Fitting a nanobody to an Achromobacter IucA/IucC-like protein

A tryptophan, with its broad double ring, sits on a helix at this binding site, among tyrosines, histidines and aspartate-bearing loops. The target is an Achromobacter protein containing an aerobactin siderophore biosynthesis IucA/IucC-like C-terminal domain, and the binder is a 121-residue nanobody. All structures and binding effects here are computed, not measured, and may be mistaken.

Target sequence, possibly a single domain: MCAGTLRGNSTMIPVLAPLFPGDWAAHGDGVALAGENACGQPTVAQLLEDAEALPLILARQARHFGAAALAPVASVWTLTYFWRLLPPVAAAASVLQRVLPTAARQVKPQFDGDGAVLRLLIPHDGQAQPGRDTHARYAPLLHEHLEPLATRLAQCARLSPKITWGNVARYLDLTLSQLMQAMPGNSQLAQDRALLLDAPLWRGEPNPMYRAPREVLRDTPQGPRARALLRRCCLYYMLPGHGYCDLCPLSAPNRPTRETRGA

Starting nanobody: EVQLVESGGGLVQAGGSLRLSCAASGRTASLFDMGWFRQAPGKERTFVARILLPLGDTYYADSVKGRFTISRDNAKNTVYLQMNSLKPEDTAIYYCAASRPGRSKLSPDYWGQGTQVTVSS

Predicted structure:
Amino acid sequence: MCAGTLRGNSTMIPVLAPLFPGDWAAHGDGVALAGENACGQPTVAQLLEDAEALPLILARQARHFGAAALAPVASVWTLTYFWRLLPPVAAAASVLQRVLPTAARQVKPQFDGDGAVLRLLIPHDGQAQPGRDTHARYAPLLHEHLEPLATRLAQCARLSPKITWGNVARYLDLTLSQLMQAMPGNSQLAQDRALLLDAPLWRGEPNPMYRAPREVLRDTPQGPRARALLRRCCLYYMLPGHGYCDLCPLSAPNRPTRETRGA
Amino acid sequence: EVQLVESGGGLVQAGGSLRLSCAASGRTASLFDMGWFRQAPGKERTFVARILLPLGDTYYADSVKGRFTISRDNAKNTVYLQMNSLKPEDTAIYYCAASRPGRSKLSPDYWGQGTQVTVSS
Repeated sequence: MCAGTLRGNSTMIPVLAPLFPGDWAAHGDGVALAGENACGQPTVAQLLEDAEALPLILARQARHFGAAALAPVASVWTLTYFWRLLPPVAAAASVLQRVLPTAARQVKPQFDGDGAVLRLLIPHDGQAQPGRDTHARYAPLLHEHLEPLATRLAQCARLSPKITWGNVARYLDLTLSQLMQAMPGNSQLAQDRALLLDAPLWRGEPNPMYRAPREVLRDTPQGPRARALLRRCCLYYMLPGHGYCDLCPLSAPNRPTRETRGA
Repeated sequence: EVQLVESGGGLVQAGGSLRLSCAASGRTASLFDMGWFRQAPGKERTFVARILLPLGDTYYADSVKGRFTISRDNAKNTVYLQMNSLKPEDTAIYYCAASRPGRSKLSPDYWGQGTQVTVSS
């Protein structure tokens, strides 16, 4: 393991570079190959299993915000995680049909001094798996990494898994929609996005990333325009000084009435 | 490193409008959430507006809500603040700010040099 076949320093994964051109380039940097100097660093799995590691990381994030409640801190913390993890992994899986080694036992996170995720290190650049369906190509990410993470955050920060999966869905949506704009004829990419985000079931169970967006009208200089609300609130509004965003489903202007709540 | 350069400040009559611009440059500029703060004479710098990259969701201070609009041109890495119905109390140096996602938007990672806005009564 420590004398692995991948050499050199932590670097961007070269096979992904063509997928992140121009203004997107930095989005591809969130996941990198581990060098020999990363050999002793803990994996995500080790951090999730340790009784103190994730709580201490979240405590640093709480101090950064001056916040007492851990659930909103943990939710916002996952944004530092998912903006680094999800773009490169989803681009590999949906454009290249390449499965990166993203199980929690394989990934080594790097944090800044406040506990925010800077980068995630993986041991190799994965394997092309043409012909494997969407579920199989995403299973290491969803079931062997994100599911354990969501479970541990619920335990140590009382963060509902629905919110965690809502935050996952927003970054998958960002990534896959941007790639679809760049490659409008790519049917596998379009199918992956539809199955991940727009299907109510995933392997026969309720899809935690699914929520048909609700639209509201917003005034613009050109008249009322429909805006899609966020599928789940990320709880930023609960942090000192941060307030509701214009798309938060929990803000008073955006909440459904009692007559529409059950629809 | 990210560099932020503001423009568009100036003198305007109460009730008038101005549009501020902030050009972001640097290898990682496209990753950052962007926003505006202002500092009135003798006062602390306070939040005005921000726009978050993942979905373009926006936030406004109560004192400017309905009058100011933040927007972003991703092709130019430029954020704008359209200021309408200006009041003398909007007089301040306006600062562009950039922050990484999931970080406090009250403690940005990068600041511009500021641009003066003066609203005469």

Numbering runs sequentially along each chain, not by an antibody scheme, and every edit is to the binder. All three binding loops meet the target at the start: CDR1 around Ala26 and Trp83, CDR2 around Tyr171 and Cys245, and CDR3 around His64, Asp112 and His242.

Round 1. What do Asp57Met in CDR2 and Leu106Tyr in CDR3 do? Prediction: Computed binding goes down sharply. In the starting design, Asp57 rests against the target's Cys245 and Leu247, and Leu106 against its Gly241 and His242. The larger replacements may crowd that loop, but the variant has no reliable pose to inspect.

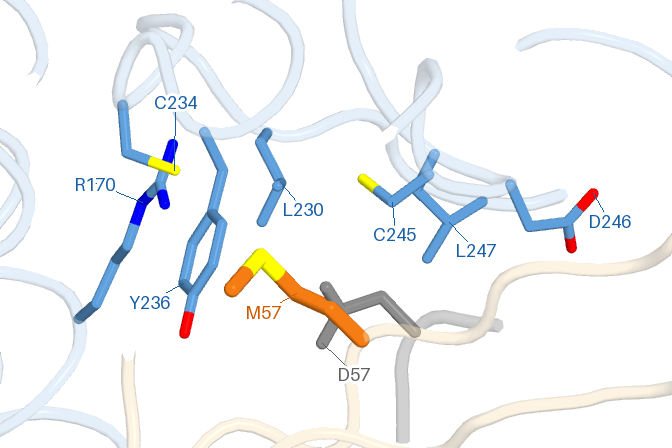
Asp57Met is shown with the old side chain gray, the new one orange, and target residues including Cys245 and Leu247 blue. Here and below, any dashes link polar atoms that lie close in one sampled model; the text follows the consensus of the predictions, so the two can differ.

Round 2. How about Tyr59Leu in CDR2 with Ser104His and Lys105Phe in CDR3? Prediction: The trio underperforms in silico. Tyr59 lies along target residues Gly243 to Cys245, while the backbones of Ser104 and Lys105 hydrogen-bond to the target's His64 and His242, respectively. The new contacts are uncertain, and no single edit can be blamed.

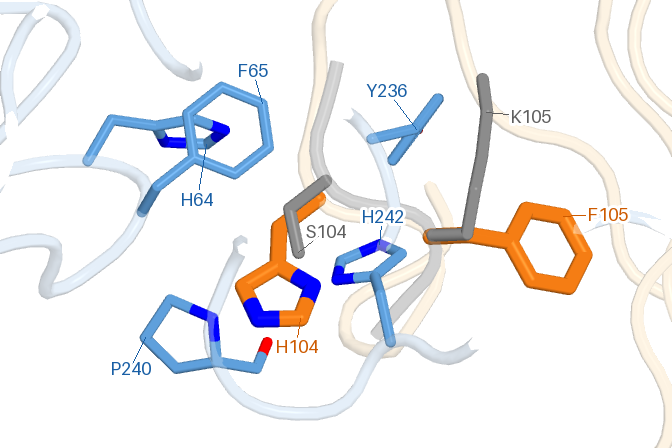
Ser104His and Lys105Phe appear beside the target's His64, Phe65 and His242.

Round 3. What follows from Gly56Met and Tyr59Asn in CDR2, plus Arg100Tyr in CDR3? Prediction: Affinity is expected to fall steeply. The binder gives up a flexible glycine near target Arg227, the ring against target Tyr244, and a salt bridge to target Asp112. Any could matter, and the variant cannot be placed dependably.

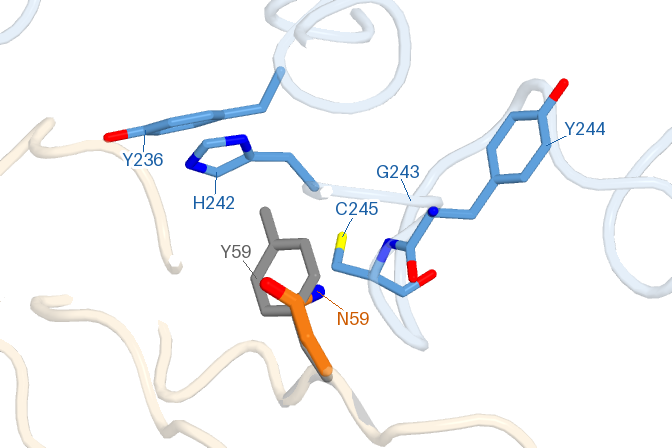
Tyr59Asn is overlaid on the earlier pose, near target Gly243, Tyr244 and Cys245.

Round 4. What if CDR3 takes Arg100Lys and Ser104Gly? Prediction: Computed binding stays about level, so the starting design remains the current lead. Lys100 keeps the charge but loses the bridge to target Asp112. Gly104 leaves the target's His64 and Phe65 and only grazes its Pro240 and His242. Either the lost contacts are dispensable or gains elsewhere, such as binder Pro54 meeting target His27, offset them.

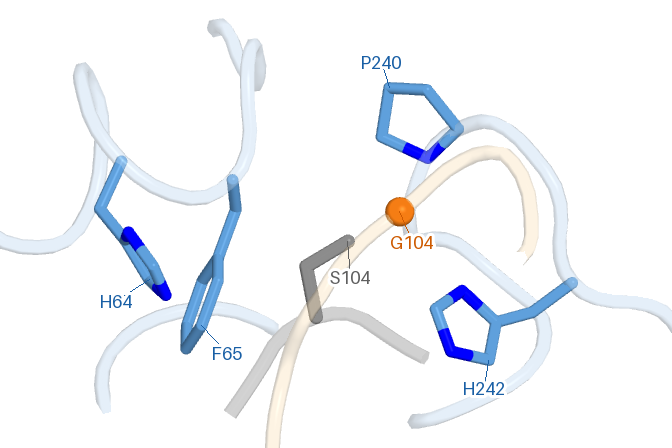
Ser104Gly is drawn with target His64, Phe65, Pro240 and His242.

Round 5. How does Asp57Leu in CDR2 fare alongside Arg103Tyr and Leu106Met in CDR3? Prediction: The set is predicted to diminish binding greatly. Arg103 forms salt bridges with the target's Asp112 and Asp114, which neutral tyrosine cannot do. That is a plausible cost, though the other edits also alter contact residues and no trustworthy pose emerges.

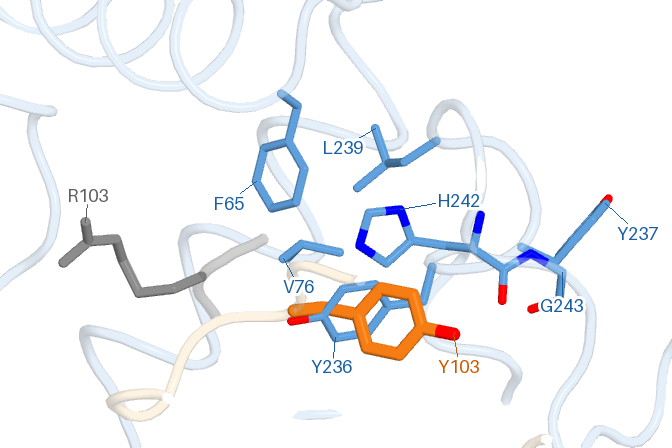
Arg103Tyr is overlaid on the earlier pose, among target Phe65, Tyr236 and Tyr237.

Round 6. What comes of Arg27Tyr in CDR1 and Pro54Ile in CDR2? Prediction: Predicted affinity hardly moves, and neither edit is kept. The nanobody shifts, with position 27 trading a salt bridge to target Asp29 for a backbone hydrogen bond to target Asp23. Position 54 moves from the target's Tyr171 to its Asp246 and Leu247. Gains and losses apparently balance.

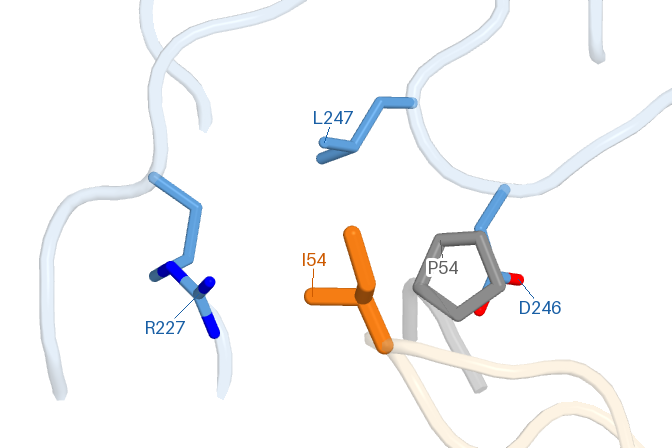
Pro54Ile appears near target Asp246 and Leu247, with the old binder laid onto the new pose.

Round 7. What does Lys105Gly in CDR3 do alone? Prediction: Computed binding goes up, giving a new current lead. Lysine leans on target His242 and hydrogen-bonds to it through the backbone, whereas glycine merely brushes it. Binder Arg50 gains a hydrogen bond to target Tyr236, although binder Ser30 and Thr58 lose bonds. Removing the long side chain may let the loops settle differently.

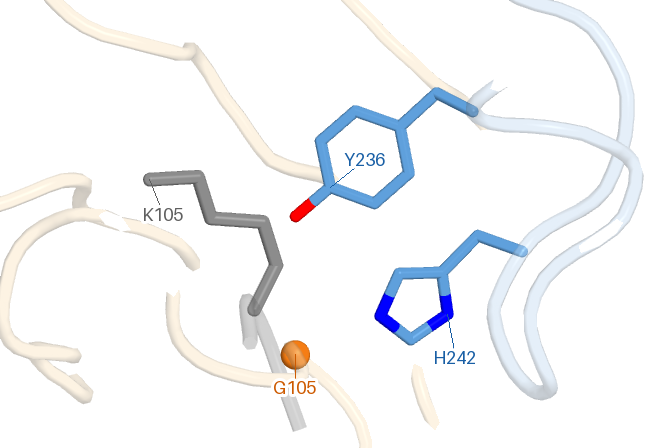
Lys105Gly is shown beside target Tyr236 and His242.

Round 8. And Arg50Met in CDR2? Prediction: It underperforms badly in silico. Methionine is also long, but it is uncharged and cannot donate arginine's hydrogen bond to target Tyr236. That polar chemistry probably matters, although the variant yields no credible pose to confirm it.

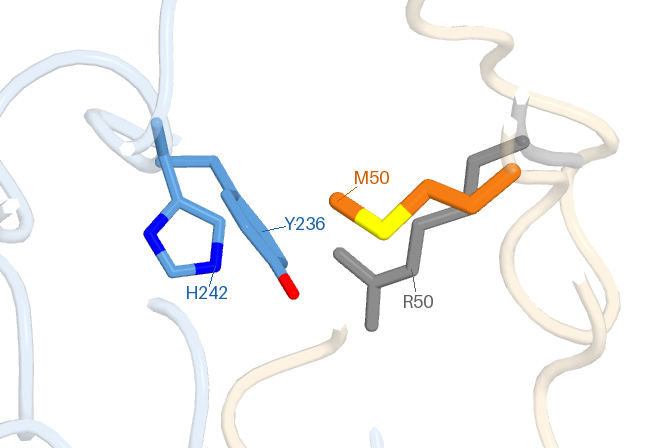
Arg50Met is drawn with target Tyr236 and His242.

Round 9. What happens with Ser30Gln, Leu55Ala and Ser104Lys, one in each loop? Prediction: Predicted affinity falls a long way, and the pose is unresolved. Ser30 only skims target Ala26, but Leu55 nestles against target Arg170 and Tyr171, and Ser104 against target Phe65. Alanine may leave a gap, or lysine may fit poorly beside the ring.

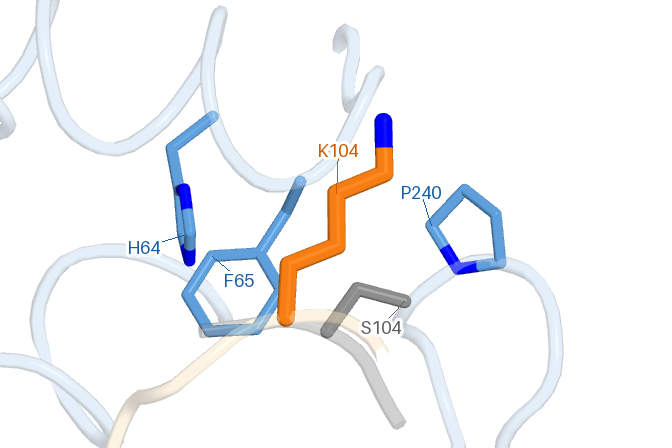
Ser104Lys appears with target His64, Phe65 and Pro240.

Round 10. What about Leu53Ile in CDR2 with Gly105Pro and Ser107Thr in CDR3? Prediction: Together they outperform the current lead in silico and are carried forward. Pro105 sits against the target's Gly241 and His242, where glycine made little contact. Thr107 just reaches target His64, and position 53 has no stable contact before or after. Proline's compact ring may add contact while stiffening the loop, but its share is not isolated.

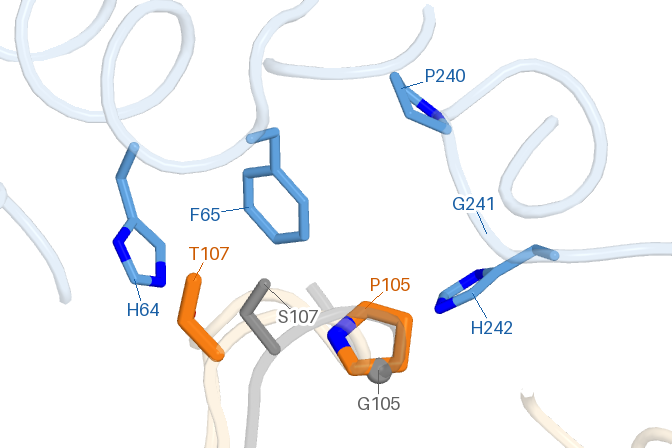
Gly105Pro and Ser107Thr are shown near target His64, Gly241 and His242.

Round 11. How does Pro105Arg compare? Prediction: Computed binding goes far down, leaving no dependable pose. A long, positive side chain replaces the ring that meets target Gly241 and His242. Taken with the predicted gain from removing lysine here, this suggests the spot suits compact, uncharged residues.

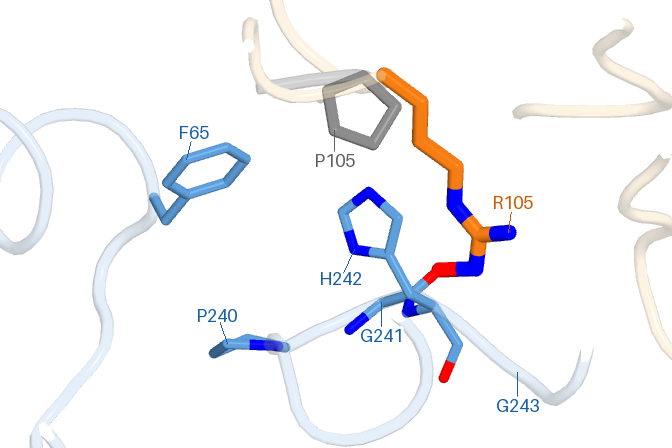
Pro105Arg is drawn beside target Phe65, Gly241 and His242.

Round 12. What if CDR3 carries Pro105Asp, Leu106Ser and Thr107Asp? Prediction: These edits are predicted to diminish binding severely. Pro105 and Leu106 cover the target's Pro240 to His242 stretch, with Thr107 near target His64. Polar replacements may give up that nonpolar contact and bring charges that are costly to bury, though their placement is unknown.

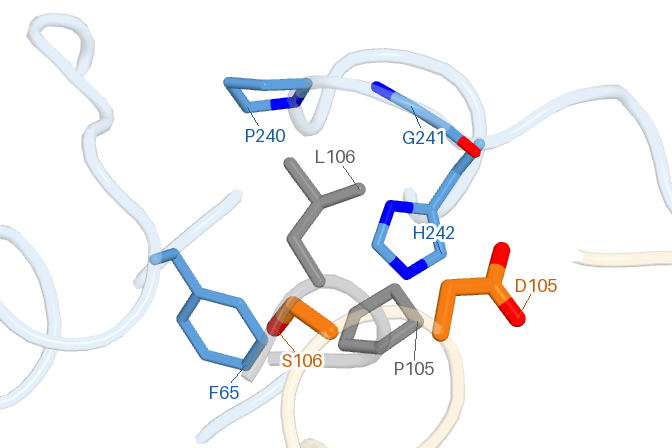
Pro105Asp and Leu106Ser appear by target Pro240, Gly241 and His242.

Round 13. What is the effect of Asp33Glu in CDR1, Pro54Met in CDR2 and Arg103Lys in CDR3? Prediction: Predicted affinity rises, and all three join the current lead. The longer Glu33 just reaches target Tyr236. Met54 keeps proline's contacts around target Trp83 and adds target Pro87. Lys103 bridges both Asp112 and Asp114 of the target, where arginine by now bridges only Asp114. Binder Phe32 also settles onto Trp83 as binder Leu31 withdraws. The credit cannot be divided.

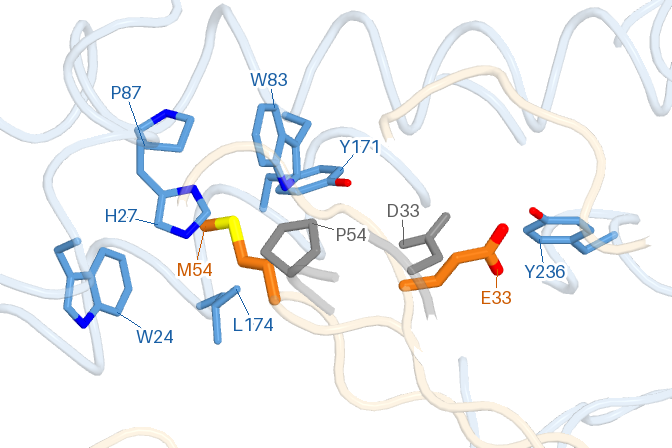
Pro54Met and Asp33Glu are shown with target Trp83, Pro87 and Tyr236.

Round 14. What do Leu31Trp in CDR1 and the CDR2 reversion Met54Pro do? Prediction: The pair is predicted to boost binding and is kept. Trp31, like leucine, only grazes target Trp83, while Pro54 retains Trp83 but loses methionine's other partners. These contacts do not explain the gain. It may be indirect, since binder Ser30 now meets Trp83 and binder Phe32 meets target Leu79.

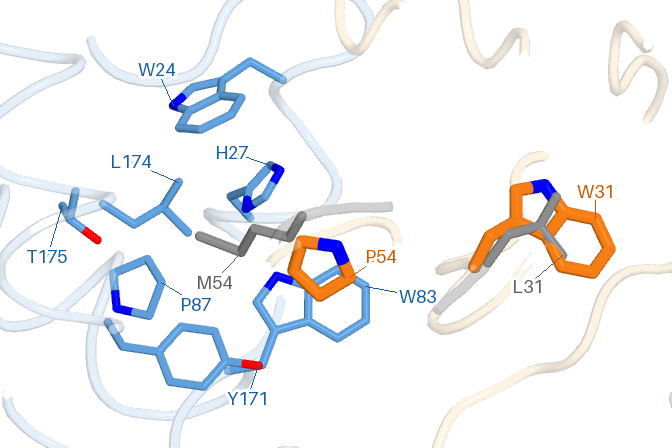
Met54Pro and Leu31Trp appear near target His27, Trp83 and Tyr171.

Round 15. How does Leu52Ile in CDR2 fare? Prediction: Computed binding is essentially unchanged, and leucine stays. Both isomers rest on target Tyr236, suggesting that either branching pattern fits. Binder Pro54 regains target Tyr171 without evident benefit.

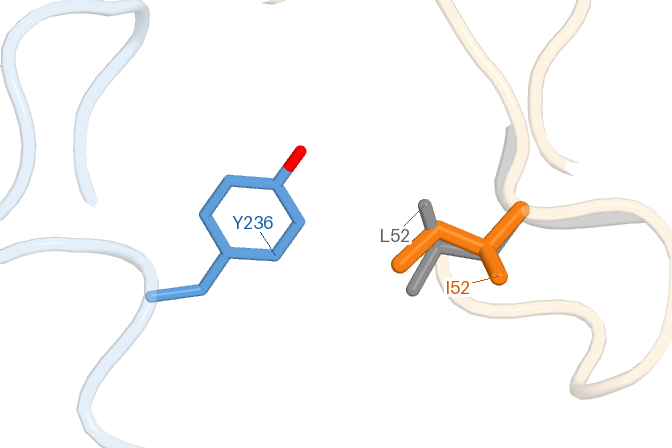
Leu52Ile is drawn beside target Tyr236.

The best design comes from round 14 and far outperforms the start in silico, with a confidently modelled interface. It carries Leu31Trp, Asp33Glu, Leu53Ile, Arg103Lys, Lys105Pro and Ser107Thr.

Final nanobody: EVQLVESGGGLVQAGGSLRLSCAASGRTASWFEMGWFRQAPGKERTFVARILIPLGDTYYADSVKGRFTISRDNAKNTVYLQMNSLKPEDTAIYYCAASRPGKSPLTPDYWGQGTQVTVSS

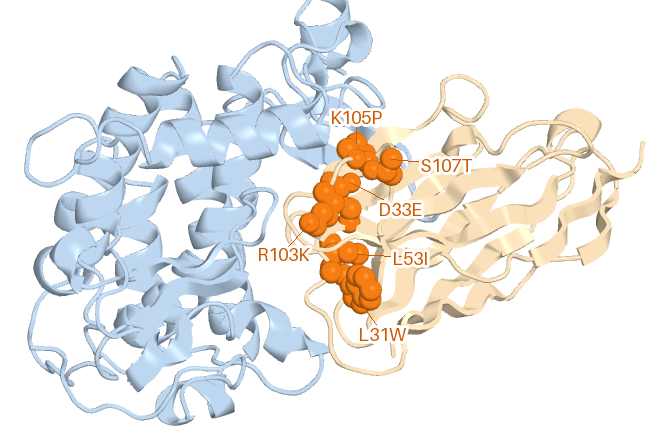
The whole complex shows the target in pale blue and the binder in pale orange, with side chains that differ from the start as orange spheres.

So what does this target want? The predictions favor nonpolar cover for its helices, with binder Phe32, Pro54 and Pro101 around target Trp83, and binder Leu55 against target Leu79 and Tyr171. Along the target's Pro240 to Cys245 loop, they favor an aromatic Tyr59, a compact Pro105 and a hydrophobic Leu106 from the binder. Leucine or isoleucine at binder position 52 suits target Tyr236.

Polar partners complete the modelled fit. The binder's Lys103 pairs with target Asp112 and Asp114, and its Asp57 with target Arg170. Its Glu33 hydrogen-bonds to target Tyr236, and its Arg50 now to target His242.

The clearest things to avoid, judging by single edits, are methionine in place of Arg50 and a long, positive side chain at binder position 105. Combined edits argue more tentatively against removing the charge at 57 or 103, losing the ring at 59, shrinking 55 or enlarging 104.